Side-chain swaps in a minibinder against a DUF2480 family protein

The target is a DUF2480 family protein from Bacteroidota.

Target sequence: MANHEIINKVAQSSLITFNLEDYFPAKVGEIDIAQFLDQGLLLREKEYRAALKTIDFKPFNNSVVRIHCSSDAILPAWASILVAAKLGEHKIQCFWAGTESEFYSQYYRWKLSHINWDEFHGKPVIIKGCGNSKIPQDAYIHAVGVLNGIAKKISYGEACSSVPLR

Starting minibinder sequence: SSEDTEEERDDYIVRVFKRQAQLYVRALGDPAAAEETRQKALNLYLEIESPLVKRRSLEAYLRVVRAAQ

This is the structural model for those sequences.
């Protein structure tokens, strides 16, 4: 009895929960390039550069910024790159994304590539489901892909009611 | 090169007028939207300084409009 309980507690104490909600961005910013278009159609390089110089980037501190264009206009290749360079001067991470869904997909791909996975090596891992609909399905797939090469076991759900994945 | 960069800027302007023509064609079922789209394109067209770019922009616009008729 006592030895069996100790073995069971040790097995459960090695179990690690992986929760994608722990990595959700604390603050999200937005820069819509459409605001700089002449008549919603044409980006004028000189005026655009001048407008970017007047932007106060302090509100974006500690945020991740979505860059997009809400207009049907065609942008020159340098339009988004100039915004990215300005954000980079302030050490602000950003992604080009036409939709909020695409933004969170790119964010999680970047975020999960920059965390340390060593604690999961050789361990039974539960990938916890969450209620946050903004967390993209491809973040779960990415996590499975990494864990599949390093974890002892992978399950989805809760410790006592999980779906085995491998 | 600066010549390649100038050509890229000219090509961008021409592509704007091609896109504007596509938006105009899409709006033909709504006369107010079509007129607004046409007027915006005209305003930008009149501001083009380069005669070559002006001609290319008009040609690109008309090619799209004619293909829809």
């Amino acid at each position: 009895m006592a030895n069996h309980e100790i073995i069971n507690k040790v097995a459960q104490s090695s179990l690690i929960t992986f929760n994608l909600e722990d990595y959700f961005p604390a603050k999200v910013g937005e820069i819509d390039i459409a605001q700089f278009l002449d008549q919603g159609l044409l980006l004028r390089e000189k005026e655009y550069r001048a407008a970017l110089k007047t932007i106060d980037f302090k509100p974006f501190n500690n945020s991740v910024v979505r860059i997009h264009c809400s207009s049907d206009a065609i942008l020159p290749a340098w339009a988004s790159i100039l915004v990215a360079a300005k954000l980079g001067e302030h050490k602000i991470q950003c992604f080009w994304a036409g939709t909020e869904s695409e933004f969170y997909s790119q964010y999680y791909r970047w975020k999960l590539s920059h965390i340390n996975w060593d604690e999961f090596h050789g361990k039974p891992v539960i990938i916890k489901g969450c209620g946050n609909s903004k967390i993209p399905q491809d973040a779960y797939i990415h996590a499975v892909g990494v864990l599949n090469g390093i974890a002892k076991k992978i399950s989805y759900g809760e410790a006592c009611s999980s779906v085995p994945l491998r | 090169s600066s010549e390649d960069t100038e050509e890229e800027r000219d090509d961008y302007i021409v592509r704007v007028f091609k896109r504007q023509a596509q938006l105009y064609v899409r709006a033909l079922g709504d006369p107010a939207a079509a007129e607004e789209t046409r007027q915006k394109a005209l305003n930008l067209y009149l501001e083009i300084e380069s005669p070559l770019v002006k001609r290319r922009s008009l040609e690109a616009y008309l090619r799209v409009v004619r293909a829809a008729q």

All structures and binding outcomes described here come from computed models of the complex, not from measurement.

The first trial applies Tyr12Leu/Leu44Ser to the starting binder, and predicted binding is reduced. The swaps remove an aromatic ring from helix 1 and a hydrophobic side chain from helix 2. Neither design can be placed reliably on the target, so contacts cannot explain the difference. The start remains the running best.

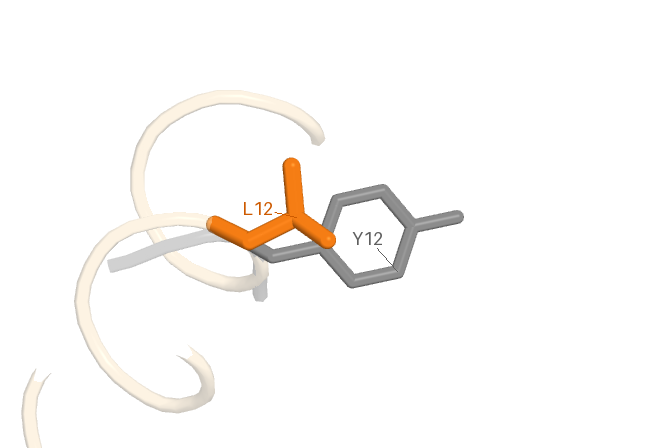
Tyr12Leu, with the old side chain gray and the new one orange; target residues, blue in close-ups, are too distant to be drawn here. Only one of the repeated predictions is pictured each time, with dashes for its possible hydrogen bonds; the text counts only contacts that most of the models share.

With Glu3Phe/Arg15Leu, the binder is predicted to bind more tightly, and it takes up a well-defined position. Phe3, in its N-terminal loop, rests against target Pro76 and Trp78, while Leu15 in helix 1 only grazes target Ile74. A phenyl ring plausibly suits the proline and tryptophan rings better than a charged glutamate does, although this trial does not separate the swaps. Both are carried forward.

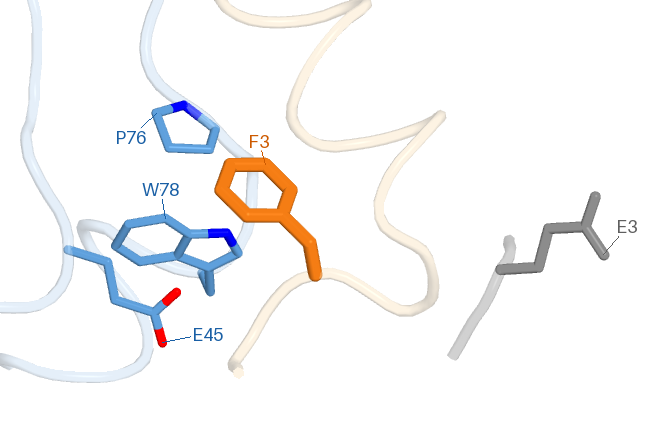
Glu3Phe beside target Glu45, Pro76 and Trp78.

Phe3Tyr/Tyr12Phe/Leu23Met is expected to be a much weaker binder than the running best. Before these swaps, binder Tyr12 lies against target Leu42 and Pro76 and hydrogen bonds to the target backbone at Leu43 and Ile74, while binder Leu23 touches target Asp72. Phenylalanine keeps the ring but lacks the hydroxyl for such bonds. That loss may matter, but the other swaps also alter interface residues, and the variant has no dependable pose to inspect.

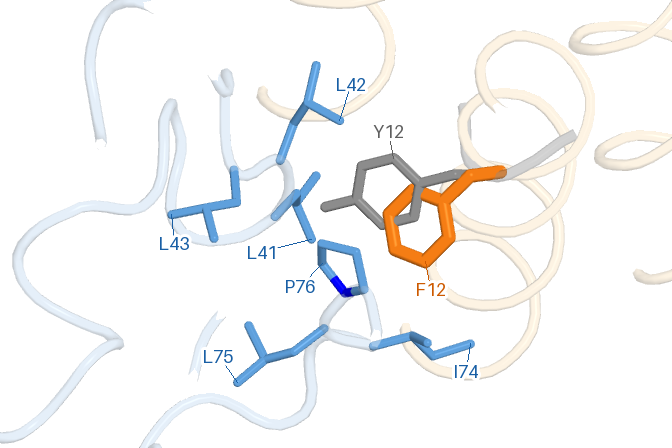
Tyr12Phe among target Leu41 to Leu43 and Ile74 to Pro76.

The next trial, Tyr12Glu/Ile13Leu, greatly reduces predicted binding and leaves the binder's placement uncertain. Binder Ile13 has only a glancing contact with target Leu42, so the likelier cause is at position 12, where a carboxylate replaces a ring in largely nonpolar surroundings.

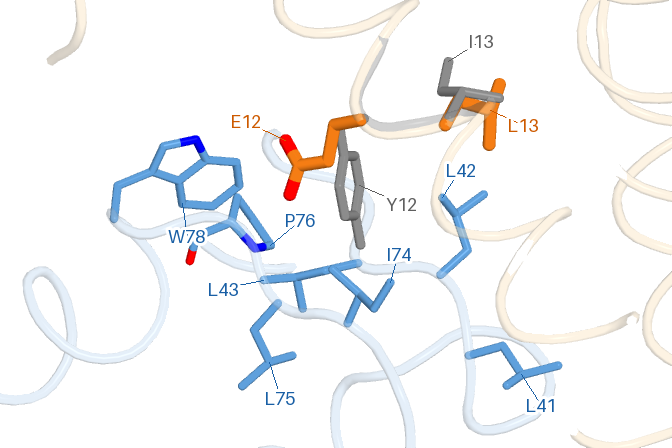
Tyr12Glu/Ile13Leu near target Leu42, Leu43, Ile74, Pro76 and Trp78.

Ser1Val/Phe3Val is predicted to bind more weakly. Val1 trades a hydrogen bond to target Glu45 for contact with target Ile81 and Leu82. Val3 leaves target Pro76 and Trp78 and only brushes Glu45 and Arg49. Hydrogen bonds from binder Ser2 to target Glu45 and from binder Asn43 to target Gln39 also disappear. Binder Asp4 gains a hydrogen bond to target Trp78, and binder Arg9 a salt bridge with target Glu45, but these apparently do not compensate. Valine may be too short to stand in for Phe3.

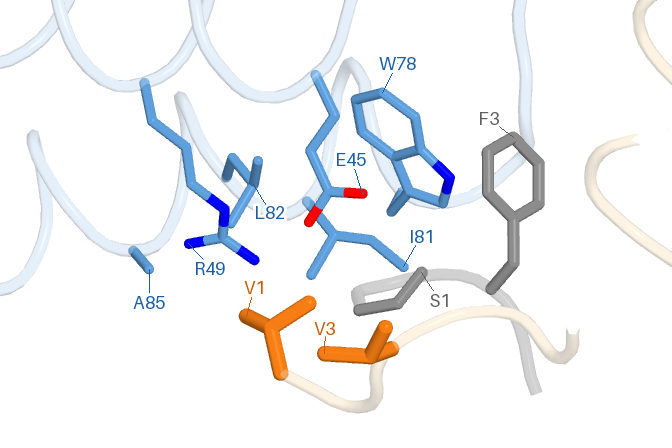
Ser1Val/Phe3Val with target Glu45, Arg49, Trp78, Ile81 and Leu82.

For Tyr12Thr/Lys40Glu, predicted binding is sharply reduced, and no reliable complex emerges. Threonine has a hydroxyl, but probably cannot carry it as far as the target backbone that tyrosine reaches. The second swap reverses the charge of a helix 2 residue that leans on target Gln39, and may add to the loss.

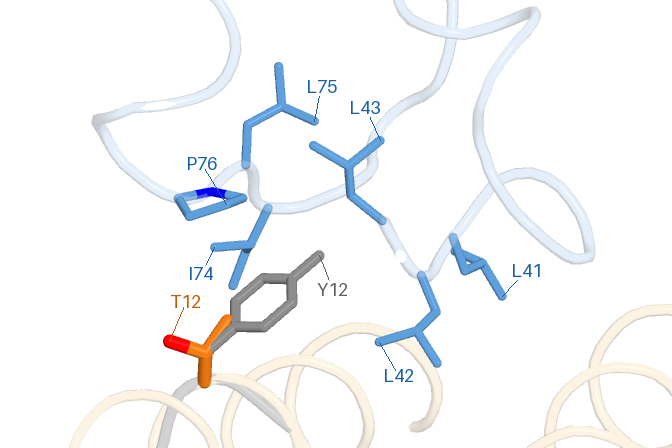
Tyr12Thr with target Leu42, Leu43, Ile74 and Pro76.

Ser1Asn/Ser2Glu/Tyr12Asp is predicted to bind far more weakly, again without a settled pose. In the running best, both serines hydrogen bond to target Glu45, and Ser2 also bonds to target Arg49 and touches Trp78. A glutamate there could repel Glu45, while aspartate at binder position 12 offers neither the reach nor the nonpolar surface of tyrosine.

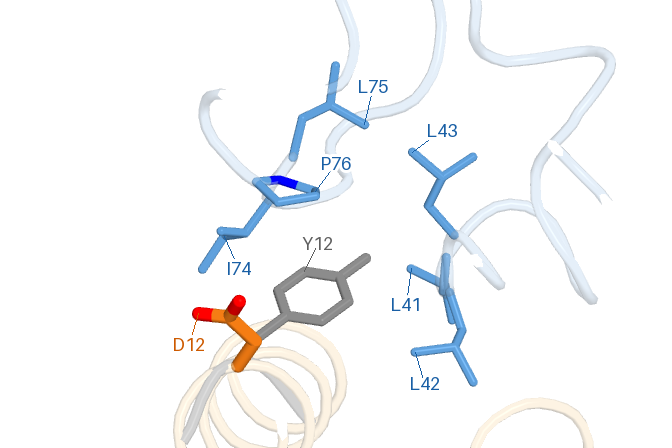
Tyr12Asp with target Leu42, Leu43, Ile74 and Pro76.

Combining Tyr12Leu/Gln20Met/Asn43His gives what is expected to be a much weaker binder, whose position is unresolved. Leucine is nonpolar but cannot reproduce the tyrosine's hydrogen bonds, which suggests that hydrophobicity alone is insufficient there. Binder Gln20 and Asn43 contact target Leu41 and Gln39, respectively, so their swaps may also contribute.

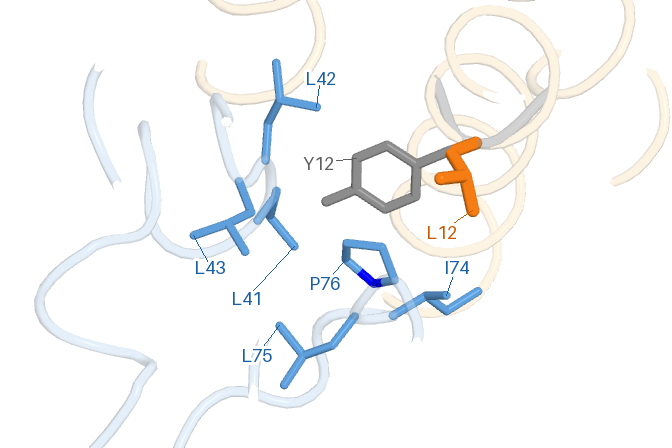
Tyr12Leu with target Leu42, Leu43, Ile74 and Pro76.

Phe3Leu/Leu15Arg leaves predicted binding essentially unchanged, and the running best stands. Leu3 sits against target Glu45, Trp78 and Leu82 and makes a backbone hydrogen bond to Glu45. The restored Arg15 lies along target Ile74, and binder Asp4 now touches and hydrogen bonds to target Trp78. This variant differs from the start only by leucine in place of Glu3, so a sizeable hydrophobic residue at position 3 appears sufficient for the earlier gain.

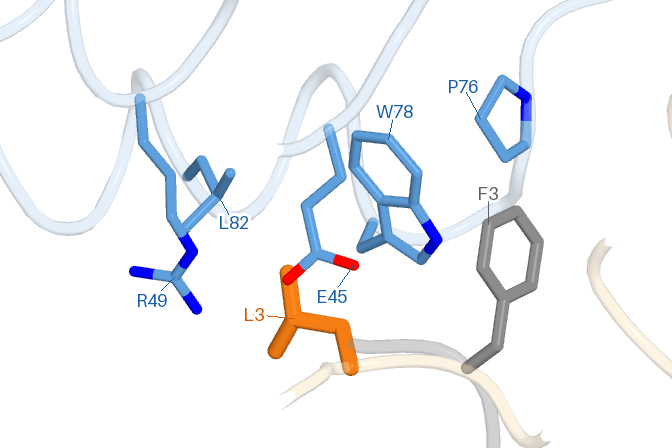
Phe3Leu beside target Glu45, Arg49, Pro76, Trp78 and Leu82.

After Ser2Arg/Arg19Tyr, predicted binding is much reduced and the pose is uncertain. Arginine at position 2 would bring bulk and positive charge to where the small serine bonds with target Glu45 and Arg49. Binder Arg19 lies against target Ile74 and hydrogen bonds to the backbone of Asp72, a combination that a stiffer tyrosine may be unable to match. Either swap could be responsible.

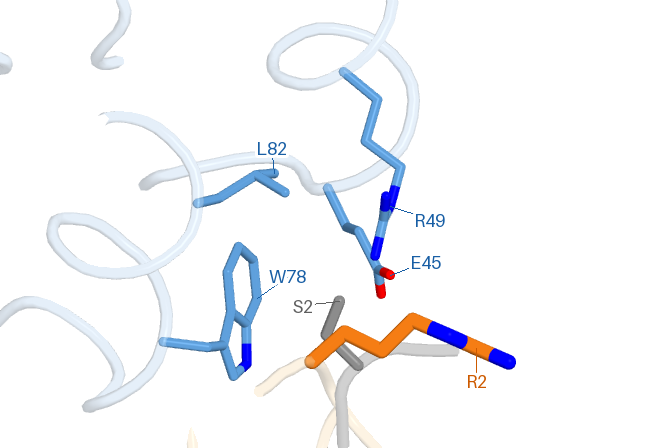
Ser2Arg near target Glu45, Arg49, Trp78 and Leu82.

The Gln20Phe/Glu47Arg variant is predicted to bind far more weakly and cannot be placed with confidence. Binder Glu47, in helix 2, forms a salt bridge with target Arg44 but also sits near the like-charged Asp38. Reversing its charge could ease one repulsion only to create another with Arg44. Phenylalanine at position 20 may also crowd target Leu41.

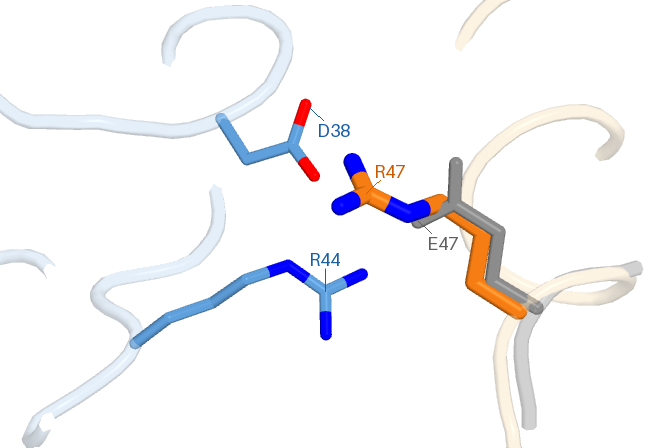
Glu47Arg with target Asp38 and Arg44.

Asp4Met/Arg26Asn/Asn43His improves predicted binding and becomes the running best. Whereas Asp4 has no lasting contact, Met4 settles against target Trp78. Binder Phe3 shifts from target Pro76 toward Glu45 and Arg49, gaining a backbone hydrogen bond to Glu45. Meanwhile, Asn26 gives up a salt bridge with target Asp72, and His43 exchanges a hydrogen bond to target Gln39 for a faint contact with Arg44. Better packing of the N-terminal loop plausibly outweighs these losses, though no swap is tested alone.

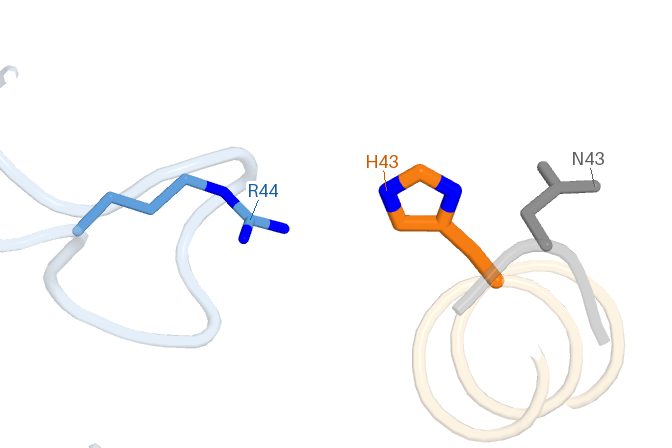
Asn43His beside target Arg44.

With Gln20Ala/Asn26Arg, the design is predicted to bind much more tightly, and both swaps are kept. Gln20 only skims target Leu41 at this stage, whereas Ala20 fits against it, and binder Val16 gains contact with target Leu42. Arg26 restores the salt bridge with target Asp72. A small, helix-favoring alanine may let helix 1 sit closer to the leucines while the charge pair secures it farther along, but their shares of the gain are unknown.

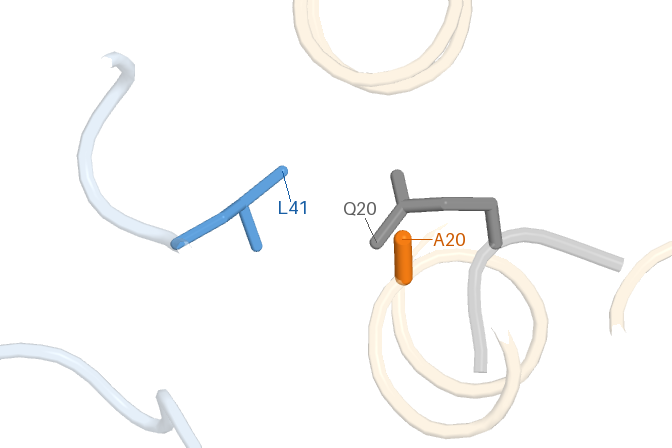
Gln20Ala beside target Leu41.

Phe3Met/Tyr12Met is expected to be a weaker binder than this new running best. Met3 retains most of the phenylalanine's contacts, losing target Leu82. Met12 keeps only target Pro76, giving up the packing against Leu42, Leu43 and Ile74 along with the hydrogen bonds to the target backbone. The more extensive loss points to position 12 as the probable main cause.

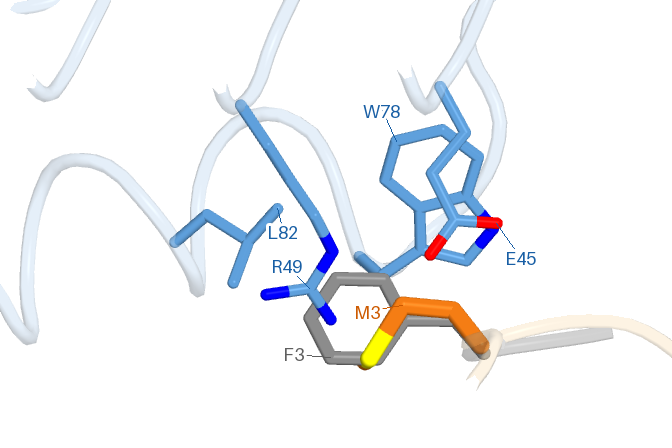
Phe3Met with target Glu45, Arg49, Trp78 and Leu82.

For Ser2His/Phe3Lys/Val16Asn, predicted binding is greatly reduced. His2 replaces the hydrogen bond to target Glu45 with a backbone bond to Arg49. Lys3 scarcely reaches those residues and loses target Trp78 and Leu82. Asn16 stays against target Leu41 and Leu42 and adds a hydrogen bond to the Leu41 backbone, while binder Met4 and Leu15 gain contact with target Glu45 and Ile74, respectively. These additions seem unable to offset the cost of polar side chains at positions that cover nonpolar surface.

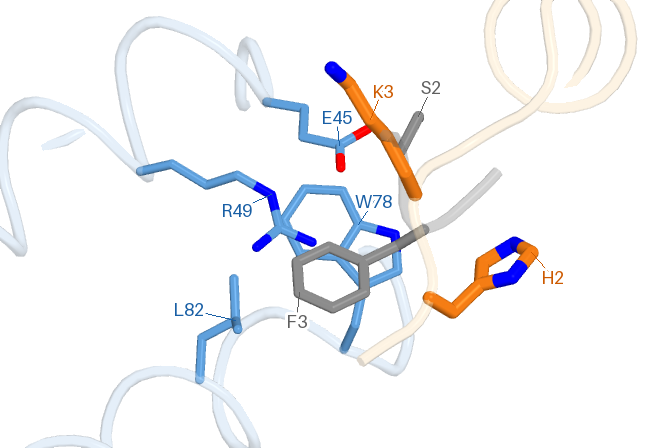
Ser2His/Phe3Lys with target Glu45, Arg49, Trp78 and Leu82.

Lys40Ile/Leu44Gly is predicted to bind much more weakly. Ile40 still touches target Gln39, but Gly44 retains none of the leucine's contacts with target Asp38, Gln39, Leu41 and Leu42. The disruption spreads, as binder Tyr12, Ala20 and His43 lose their packing against target Ile74, Leu41 and Gln39, respectively. Glycine probably leaves a gap in the interface and may also loosen helix 2.

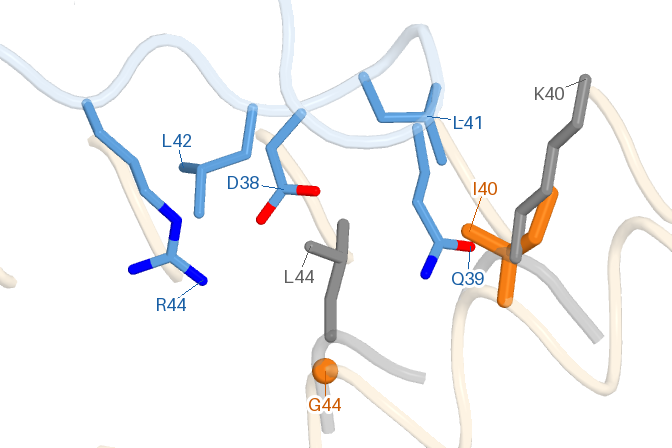
Lys40Ile/Leu44Gly with target Asp38, Gln39, Leu41, Leu42 and Arg44.

The best design overall is the one reached with Gln20Ala/Asn26Arg. It differs from the start by Glu3Phe/Asp4Met/Arg15Leu/Gln20Ala/Asn43His, has a confidently modelled interface, and is predicted to bind far more tightly.

Final sequence: SSFMTEEERDDYIVLVFKRAAQLYVRALGDPAAAEETRQKALHLYLEIESPLVKRRSLEAYLRVVRAAQ

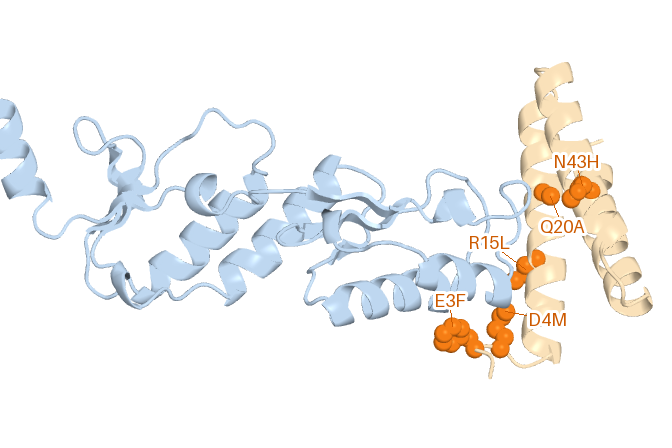
The final complex, with the target pale blue, the binder pale orange and the side chains that differ from the start as orange spheres.

Taken together, the predictions favor a binder that covers the target's exposed nonpolar residues and supports that packing with polar contacts. In the N-terminal loop, they favor a large hydrophobic residue at position 3, phenylalanine or leucine, against target Trp78 and Leu82. It is flanked by Met4, also on Trp78, and by a small Ser2 that hydrogen bonds to target Glu45.

In helix 1, the preferred residue at position 12 is tyrosine, which packs between two target loops and bonds to the backbone of each. Every variant that replaces it fares worse, though always with other swaps present. Compact, nonpolar Val16 and Ala20 cover the patch formed by target Leu41 and Leu42, while Arg19, Leu23 and Arg26 engage target Asp72 through a hydrogen bond, packing and a salt bridge. In helix 2, hydrophobic Leu44 spans the target loop from Asp38 to Leu42, Lys40 and His43 meet target Gln39, and acidic Glu47 pairs with target Arg44.

With the caution that the swaps are tested in groups, the predictions argue against short or charged residues at binder position 3, bulky ones at 2 and 20, a polar one at 16, glycine at 44, a positive charge at 47, and any loss of Tyr12.